Side-chain replacements in a minibinder against a conserved Methanosarcina protein

The target is a conserved protein from Methanosarcina, or possibly one domain of it.

Target sequence: MQYLPIPVLASVGISEEKESDKYRVIFRDRSTWSTTRRAGMEFAASKIILDEENDHIMGAHILGPNAEEVINIFAMAMRLGLRTSDIRKVVFTYPTICSDIRYML

Starting binder sequence: NLLKILLRYLADIFFLFGVSEKIFRKKAKKVKNFKEVEDLGEELFEYVKKNSKGKLSKSAEKFLKKAIKKLKKEIKKSQ

Structure prediction before any mutation:
Amino acid sequence: MQYLPIPVLASVGISEEKESDKYRVIFRDRSTWSTTRRAGMEFAASKIILDEENDHIMGAHILGPNAEEVINIFAMAMRLGLRTSDIRKVVFTYPTICSDIRYML
Amino acid sequence: NLLKILLRYLADIFFLFGVSEKIFRKKAKKVKNFKEVEDLGEELFEYVKKNSKGKLSKSAEKFLKKAIKKLKKEIKKSQ
Repeated sequence: MQYLPIPVLASVGISEEKESDKYRVIFRDRSTWSTTRRAGMEFAASKIILDEENDHIMGAHILGPNAEEVINIFAMAMRLGLRTSDIRKVVFTYPTICSDIRYML
Repeated sequence: NLLKILLRYLADIFFLFGVSEKIFRKKAKKVKNFKEVEDLGEELFEYVKKNSKGKLSKSAEKFLKKAIKKLKKEIKKSQ
């Protein structure tokens, strides 16, 4: 029997345990997304932590295919002080996991 | 081996929900068989629900339920 594929977790920034009124947490179950299924993974998710006032990314947690690569996009966005509106303007190569980033926000 | 794979599967999923490596190792220390892996999955789910203090979204709860159901299915298929 083929063993169960294990989803990879990658993270940057603050964790979900630091929730407050100053932060908004966006959880997405990505398991049914076409990119997840094309990668042969049954489970994928994202948890994005945003500053409630300015929409800067304070933390990102990516579970699933290419998590270690996708997290670098979030790390760069955080370092450069990008807002979600800035990220939504980027035309990522389609179809890739990165082209899903706009739907994780 | 399958037992270790299932434990890694639980770890990666539950680390997303605030379960630390220390907590996971403590709870997983005595797991020696597939039934105990199933029990660990349920225990971790209850731990996350308790420590979220009602802030676990419905989508997140459903995701965890699906992950545990898949675990049980894979164990049954292996027996």

All structures and binding effects described here are computed predictions; none has been measured.

1. The starting design is the initial baseline, and the first step applies D12Y/F17H/K70G. Binder Asp12 grazes target Ile6, Pro7, Leu9 and Leu63, Phe17 rests on target Phe27, and Lys70 lies against target Leu4 and Phe43 while forming a salt bridge with Glu42. The variant ranks far worse. No reliable pose emerges, so the damage cannot be traced to one replacement.

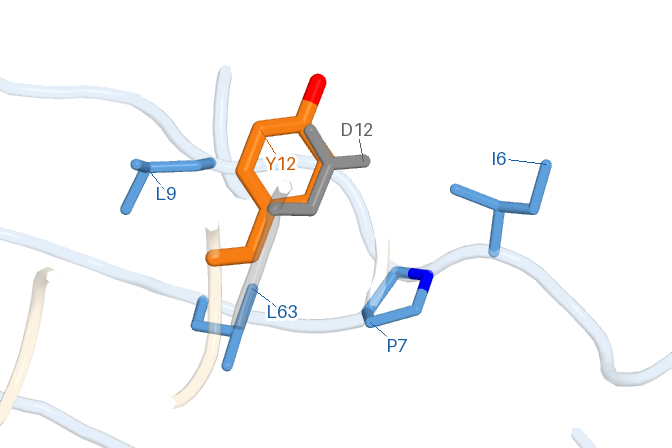
D12Y beside target Ile6, Pro7, Leu9 and Leu63, with the old side chain gray, the new one orange and target residues blue. Here and below, any dashes link polar atoms that lie close in one sampled model; the text counts only contacts that most of the models share.

2. F15L alters a helix 1 residue that only brushes target Leu9. Predicted binding is essentially unchanged, and the baseline stays. Leucine makes the same faint contact, which suggests that the aromatic ring contributes little here.

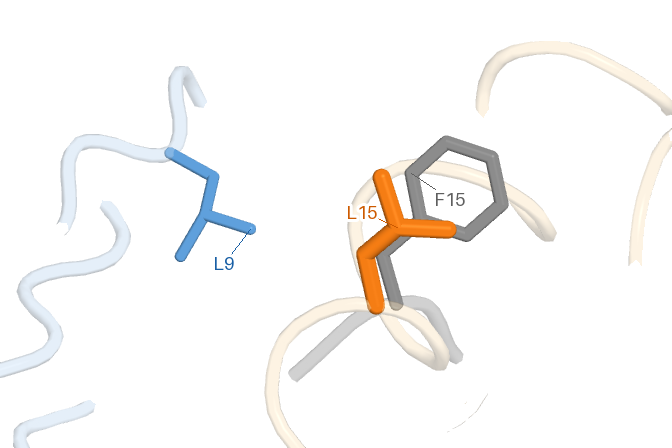
F15L near target Leu9.

3. F17Y adds a hydroxyl to the helix 1 ring that meets target Phe27. The predicted effect is strongly negative. Tyr17 still touches Phe27, although binder Phe63 loses target Ala44, and Lys77 loses target Met1. These small changes hardly explain the penalty; the hydroxyl may be costly to bury without a hydrogen-bond partner.

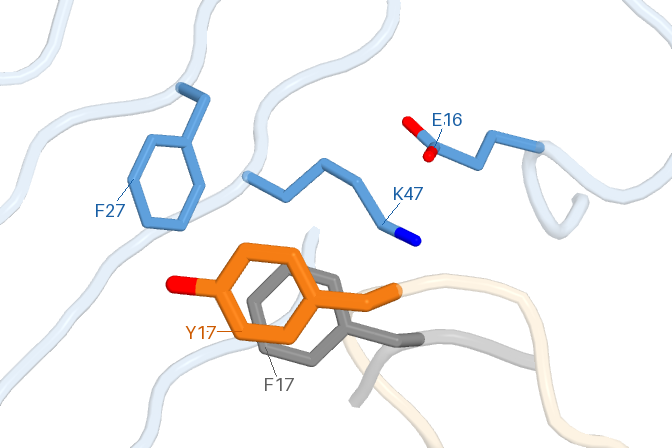
F17Y among target Glu16, Phe27 and Lys47.

4. F17Y/S59K/K66M combines that tyrosine with two replacements in helix 4. In the baseline, binder Phe17 and Ser59 both touch target Phe27, and Lys66 pairs with target Asp29. The combination ranks worse. The binder shifts, with Lys59 reaching target Ser31 and Glu42, and Met66 meeting Phe43. Binder Ile5 and Arg8 leave target Ile6, and the new contacts apparently do not make up for those surrendered.

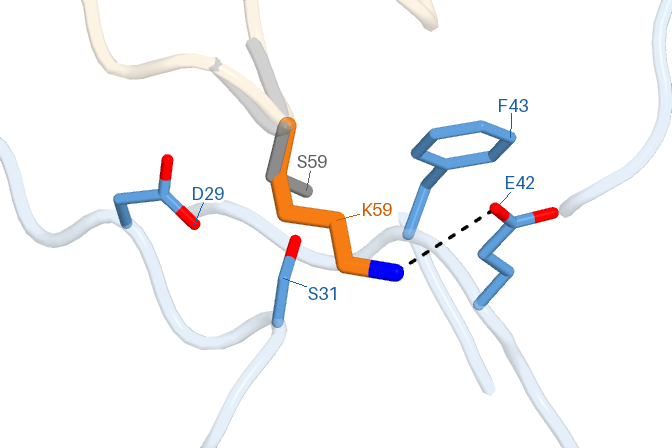
S59K near target Asp29, Ser31, Glu42 and Phe43, with the old binder superimposed on the new pose.

5. A60K/F63L/K70G falls entirely in helix 4. Binder Ala60 touches target Phe27, Lys70 spans Leu4, Glu42 and Phe43, and Phe63 nestles among Phe27, Asp29, Phe43, Ala44, Ala45 and Leu63. These replacements are predicted to impair binding. Lys60 keeps Phe27, but the binder's new Leu63 misses target Ala44, Ala45 and Leu63, Gly70 holds nothing steadily, and the Lys66 salt bridge disappears. Reduced packing is a plausible cause, though no single replacement is isolated.

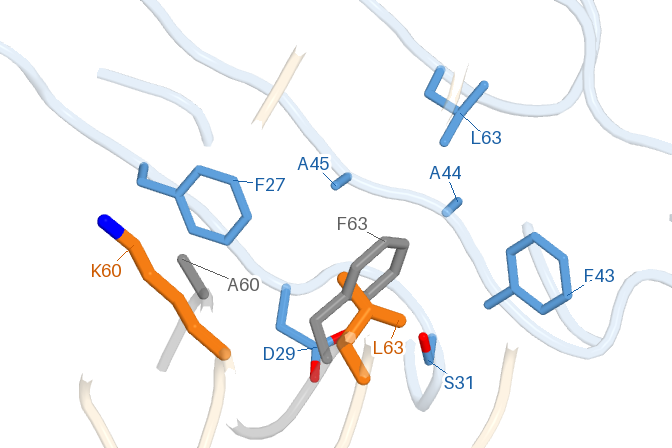
F63L and A60K with target Phe27, Asp29, Ser31, Phe43, Ala44, Ala45 and Leu63.

6. K70N puts a short, neutral amide in place of the lysine that contacts target Leu4, Glu42 and Phe43. It ranks far worse. Asn70 touches only target Pro5, and in the shifted pose helix 1 gives up contacts with target Ile6 and Phe43. Asparagine probably lacks the reach and nonpolar surface to stand in for lysine, and it also suits helices less well.

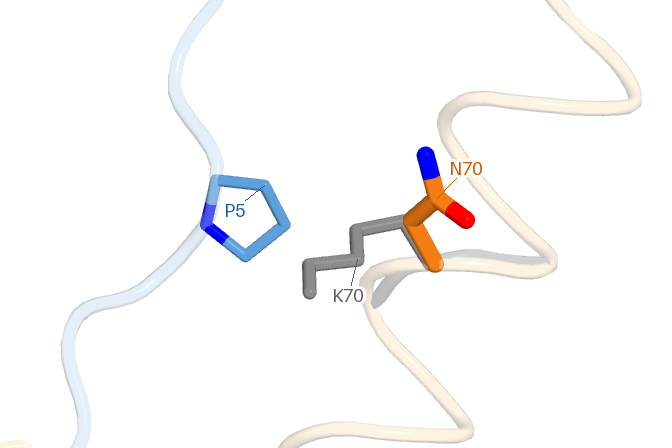
K70N beside target Pro5, with the old binder superimposed on the new pose.

7. I5V/K66I/E74R changes binder residues that touch target Ile6, Asp29 and Leu4, respectively. The predicted effect is negative. Val5 and Arg74 keep the old partners, whereas Ile66 trades the Asp29 salt bridge for contact with target Phe43. As in step 4, a nonpolar residue at 66 accompanies a decline, so the charge pair may matter, but neither step tests it alone.

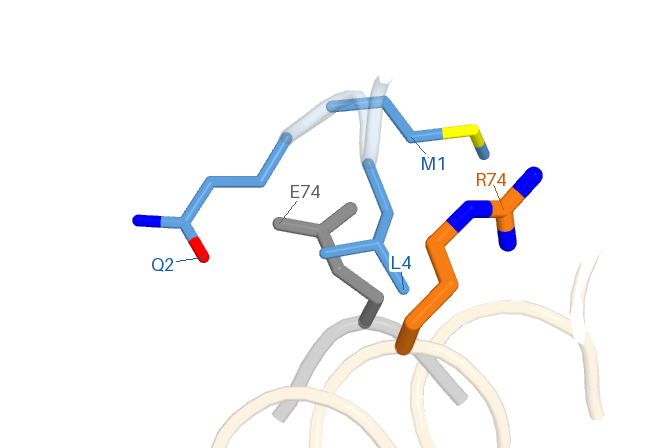
E74R near target Met1, Gln2 and Leu4.

8. The next step is L16Q/K66R/S78A. Binder Leu16 sits against target Leu9, His61 and Leu63 and has a backbone hydrogen bond to Lys47; Lys66 pairs with target Asp29, and Ser78 grazes target Met1. The result ranks worse. Yet Gln16 keeps most contacts and hydrogen-bonds to the His61 backbone, while Arg66 retains Asp29 and adds target Ser31 and Phe43. Ala78 has no steady partner. Placing a polar amide between the target's leucines may cost more than the new hydrogen bonds return.

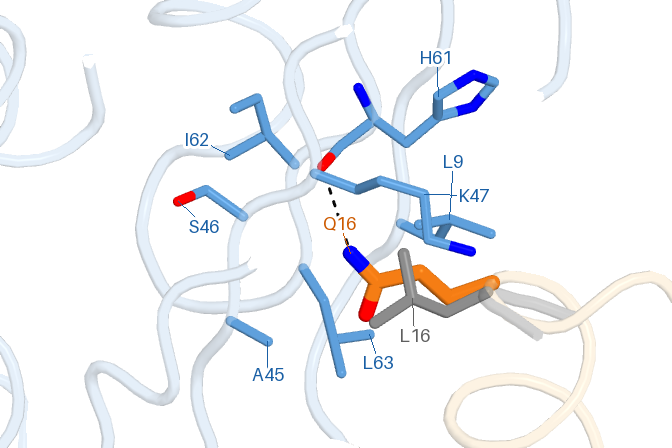
L16Q among target Leu9, Ala45, Lys47, His61 and Leu63.

9. In R8Y/Y9L/A67K, the outgoing Arg8 touches target Ile6, Tyr9 touches Leu4 and Phe43, and Ala67 also meets Phe43. Predicted binding is severely impaired. The complex has no dependable pose. Removing a ring and introducing a long, charged side chain could both disturb the packing around target Phe43, but their effects cannot be separated.

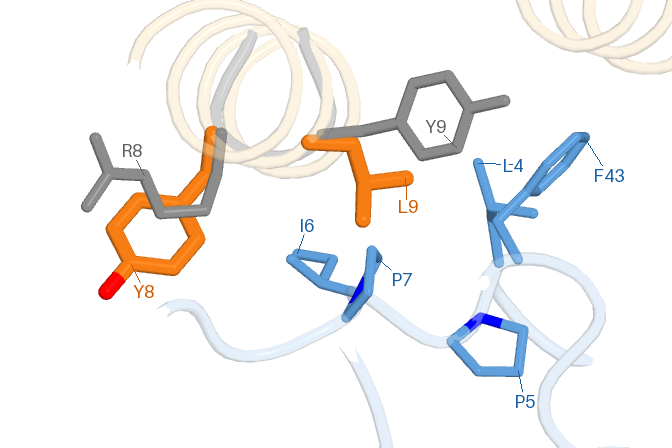
Y9L and R8Y near target Leu4, Ile6, Pro7 and Phe43, with the variant superimposed on the earlier pose.

10. K70W places a large aromatic residue where lysine meets target Leu4, Glu42 and Phe43. It ranks about level with the baseline, which is retained. Trp70 contacts target Ile6, Glu42 and Phe43 without a salt bridge, and binder Arg8, Tyr9 and Phe63 each lose a partner. Comparison with asparagine suggests that enough nonpolar bulk can substitute for the charge here.

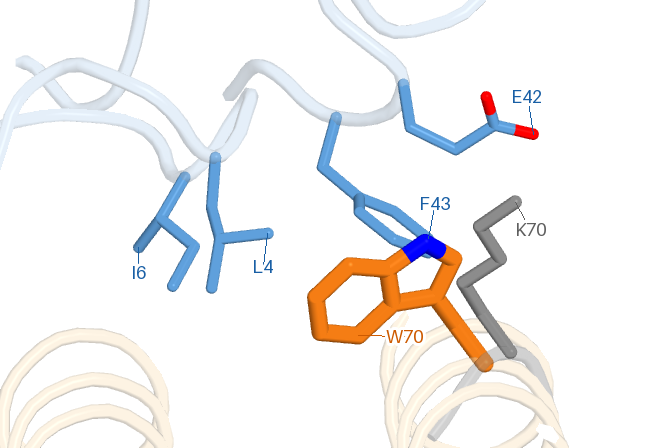
K70W with target Leu4, Ile6, Glu42 and Phe43.

11. R8K/S57T/F63M involves binder Arg8, on target Ile6; the loop residue Ser57, just within reach of target Phe27; and the widely connected Phe63. The variant ranks worse. Lys8 keeps Ile6 and Thr57 has no lasting contact. Met63 retains only target Asp29, Phe43 and Ala45, and the Lys66 salt bridge is lost. Like leucine, methionine seems to fill this site less completely than a phenyl ring.

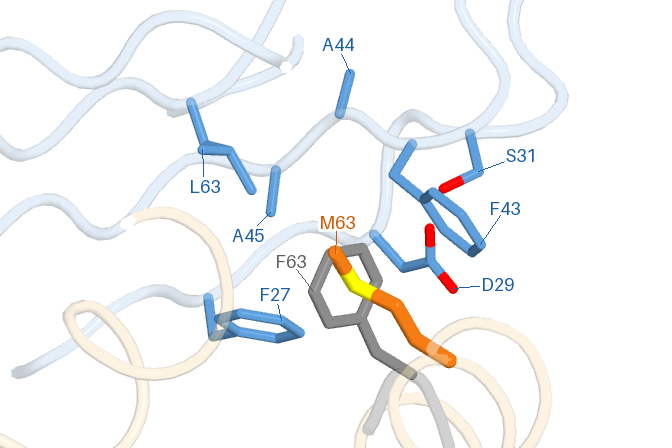
F63M among target Phe27, Asp29, Phe43, Ala44, Ala45 and Leu63.

12. I5A/Y9V/F63E alters the binder's contacts with target Ile6, with Leu4 and Phe43, and with the site between Phe27 and Phe43, respectively. The predicted effect is strongly negative, and the binder cannot be placed with confidence. Likely contributors are the smaller helix 1 side chains and a carboxylate in mostly nonpolar surroundings, close to the like charge of target Asp29.

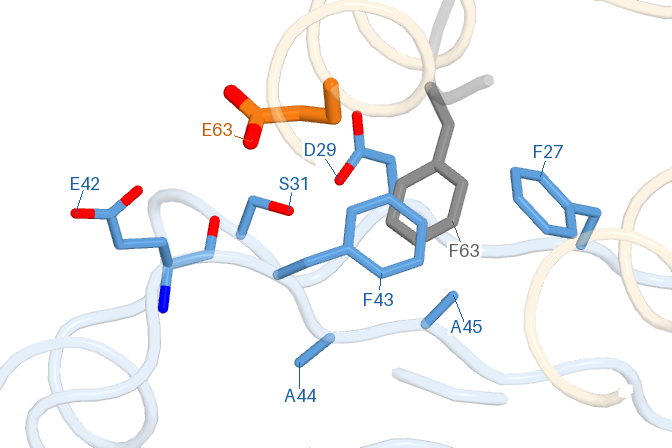
F63E near target Phe27, Asp29, Glu42, Phe43 and Ala45.

13. S59K, now alone, lengthens a small helix 4 residue lying against target Phe27. It is predicted to impair binding. Lys59 only skims that ring, and the Glu42 salt bridge of step 4 does not appear. A compact residue probably fits this spot more closely.

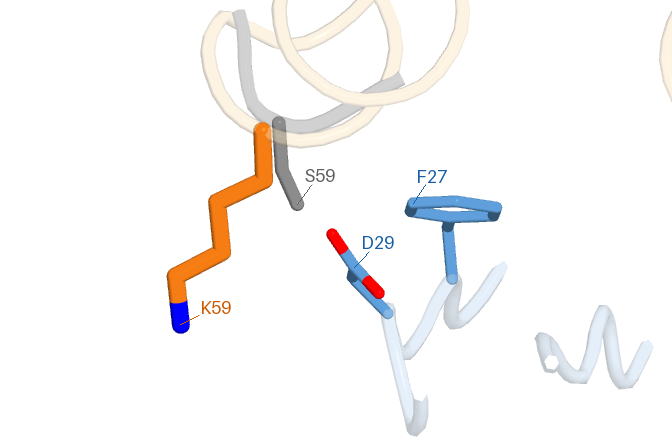
S59K beside target Phe27 and Asp29.

14. I5E introduces an acid where binder Ile5 meets target Ile6. The design ranks worse. Glu5 maintains the contact, but a charged group is presumably a poorer neighbour for isoleucine than another hydrocarbon side chain.

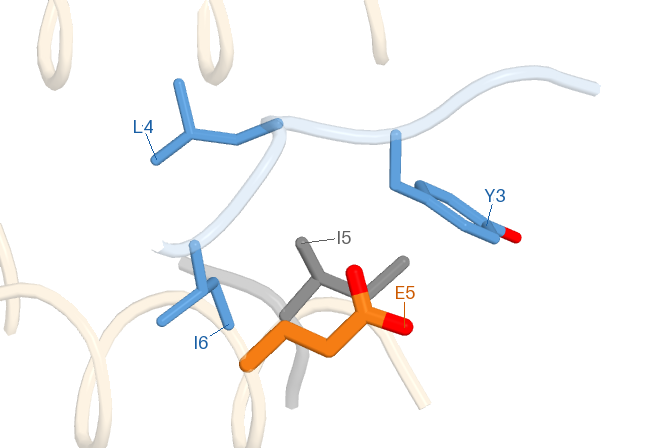
I5E near target Tyr3, Leu4 and Ile6.

15. I5E/E74D/S78K repeats that replacement at target Ile6 and also changes binder Glu74, which touches target Leu4, and Ser78, which grazes Met1. Again the predicted effect is negative. Asp74 scarcely reaches Leu4, Lys78 finds no steady partner, and binder Tyr9 and Ala67 both lose target Phe43. Given step 14, Glu5 may account for much of the decline.

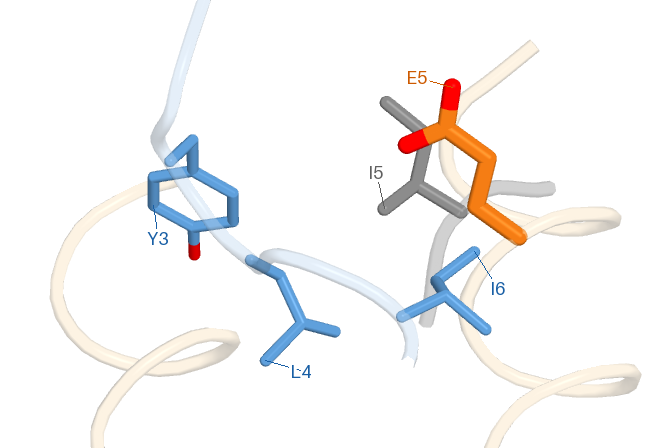
I5E, from the combined variant, with target Tyr3, Leu4 and Ile6.

16. K55Y/S59L/F63K changes binder Lys55, a loop residue lightly touching target Glu19, together with Ser59 and Phe63, which share target Phe27. It ranks far worse and yields no credible pose. With both lysine and glutamate at binder position 63 now associated with this result, the site probably tolerates neither charge, although other replacements accompany each.

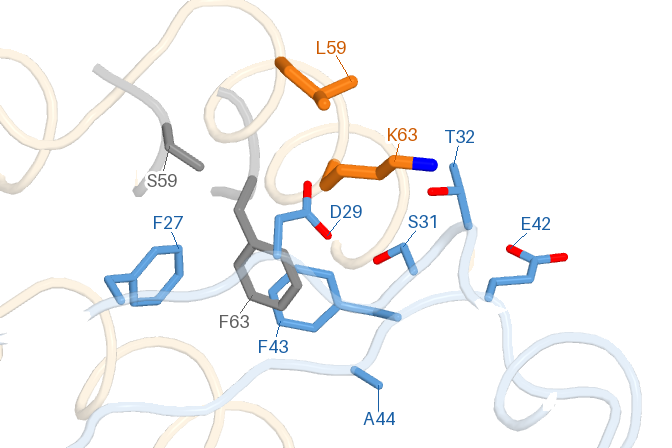
F63K and S59L near target Phe27, Asp29, Glu42 and Phe43.

17. Y9F removes the hydroxyl from the helix 1 ring that lies against target Leu4 and Phe43. It is predicted to improve binding and becomes the baseline. Phe9 keeps both partners and adds target Pro7, while binder Ile13 now reaches Phe43. The less polar ring probably settles more closely into this hydrophobic patch, echoing the preference for phenylalanine at position 17.

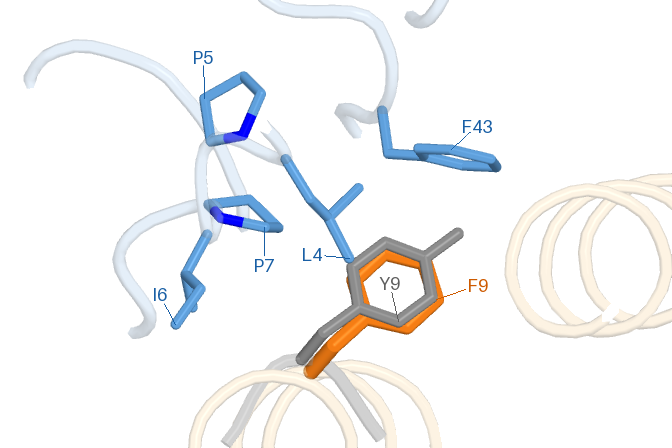
Y9F among target Leu4, Pro5, Ile6, Pro7 and Phe43.

18. D12Q/F15Y/K66R is applied to the Phe9 baseline. Here binder Asp12 grazes target Ile6, Pro7, Leu9 and Leu63, Phe15 rests on Leu9, and Lys66 pairs with Asp29. The variant ranks far better and is carried forward. Gln12 lies against target Ile6 and hydrogen-bonds to the Pro7 backbone, whereas Tyr15 only brushes Leu9. Arg66 keeps the salt bridge, hydrogen-bonds to target Ser31 and the Glu42 backbone, and contacts Phe43. Removing an acid from nonpolar surroundings and extending the polar network may both help. Credit cannot be divided, and Arg66 did not rescue the variant in step 8.

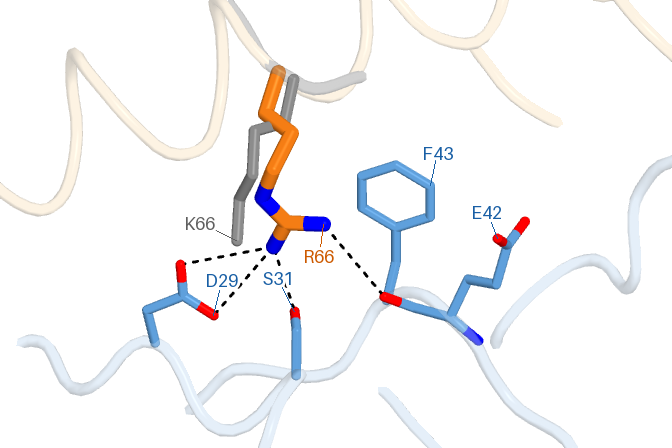
K66R with target Asp29, Ser31, Glu42 and Phe43.

The best design carries Y9F/D12Q/F15Y/K66R. It ranks far better than the start, and its interface is predicted with confidence.

Final binder sequence: NLLKILLRFLAQIFYLFGVSEKIFRKKAKKVKNFKEVEDLGEELFEYVKKNSKGKLSKSAEKFLKRAIKKLKKEIKKSQ

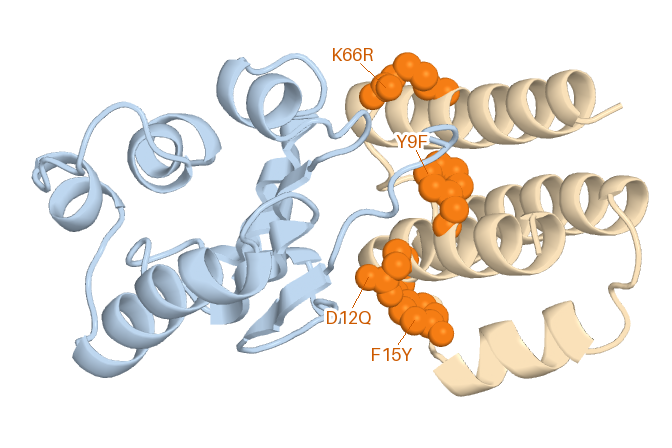
The final complex, with the target pale blue, the binder pale orange and side chains that differ from the start as orange spheres.

The predictions favor a hydrophobic interface built from binder helices 1 and 4 around target Phe27 and Phe43. Phenylalanine is preferred to tyrosine at binder positions 9 and 17, each tested alone. Phe63 makes the broadest contact, and every variant lacking it ranks lower, though always with other replacements present. Ile5 suits target Ile6, Leu16 appears to suit target Leu9 and Leu63, and the small Ser59, Ala60 and Ala67 lie close to the target's rings.

Around this core, the predictions favor long side chains: glutamine at binder position 12 to reach the target Pro7 backbone and arginine at 66 to engage Asp29 and Ser31, both supported only in combination, and lysine or tryptophan at 70 to cover Glu42 and Phe43. Position 15 seems tolerant. They disfavor glutamate at 5, lysine at 59, asparagine at 70 and, less certainly, a polar residue at 16, a nonpolar one at 66 or either charge at 63.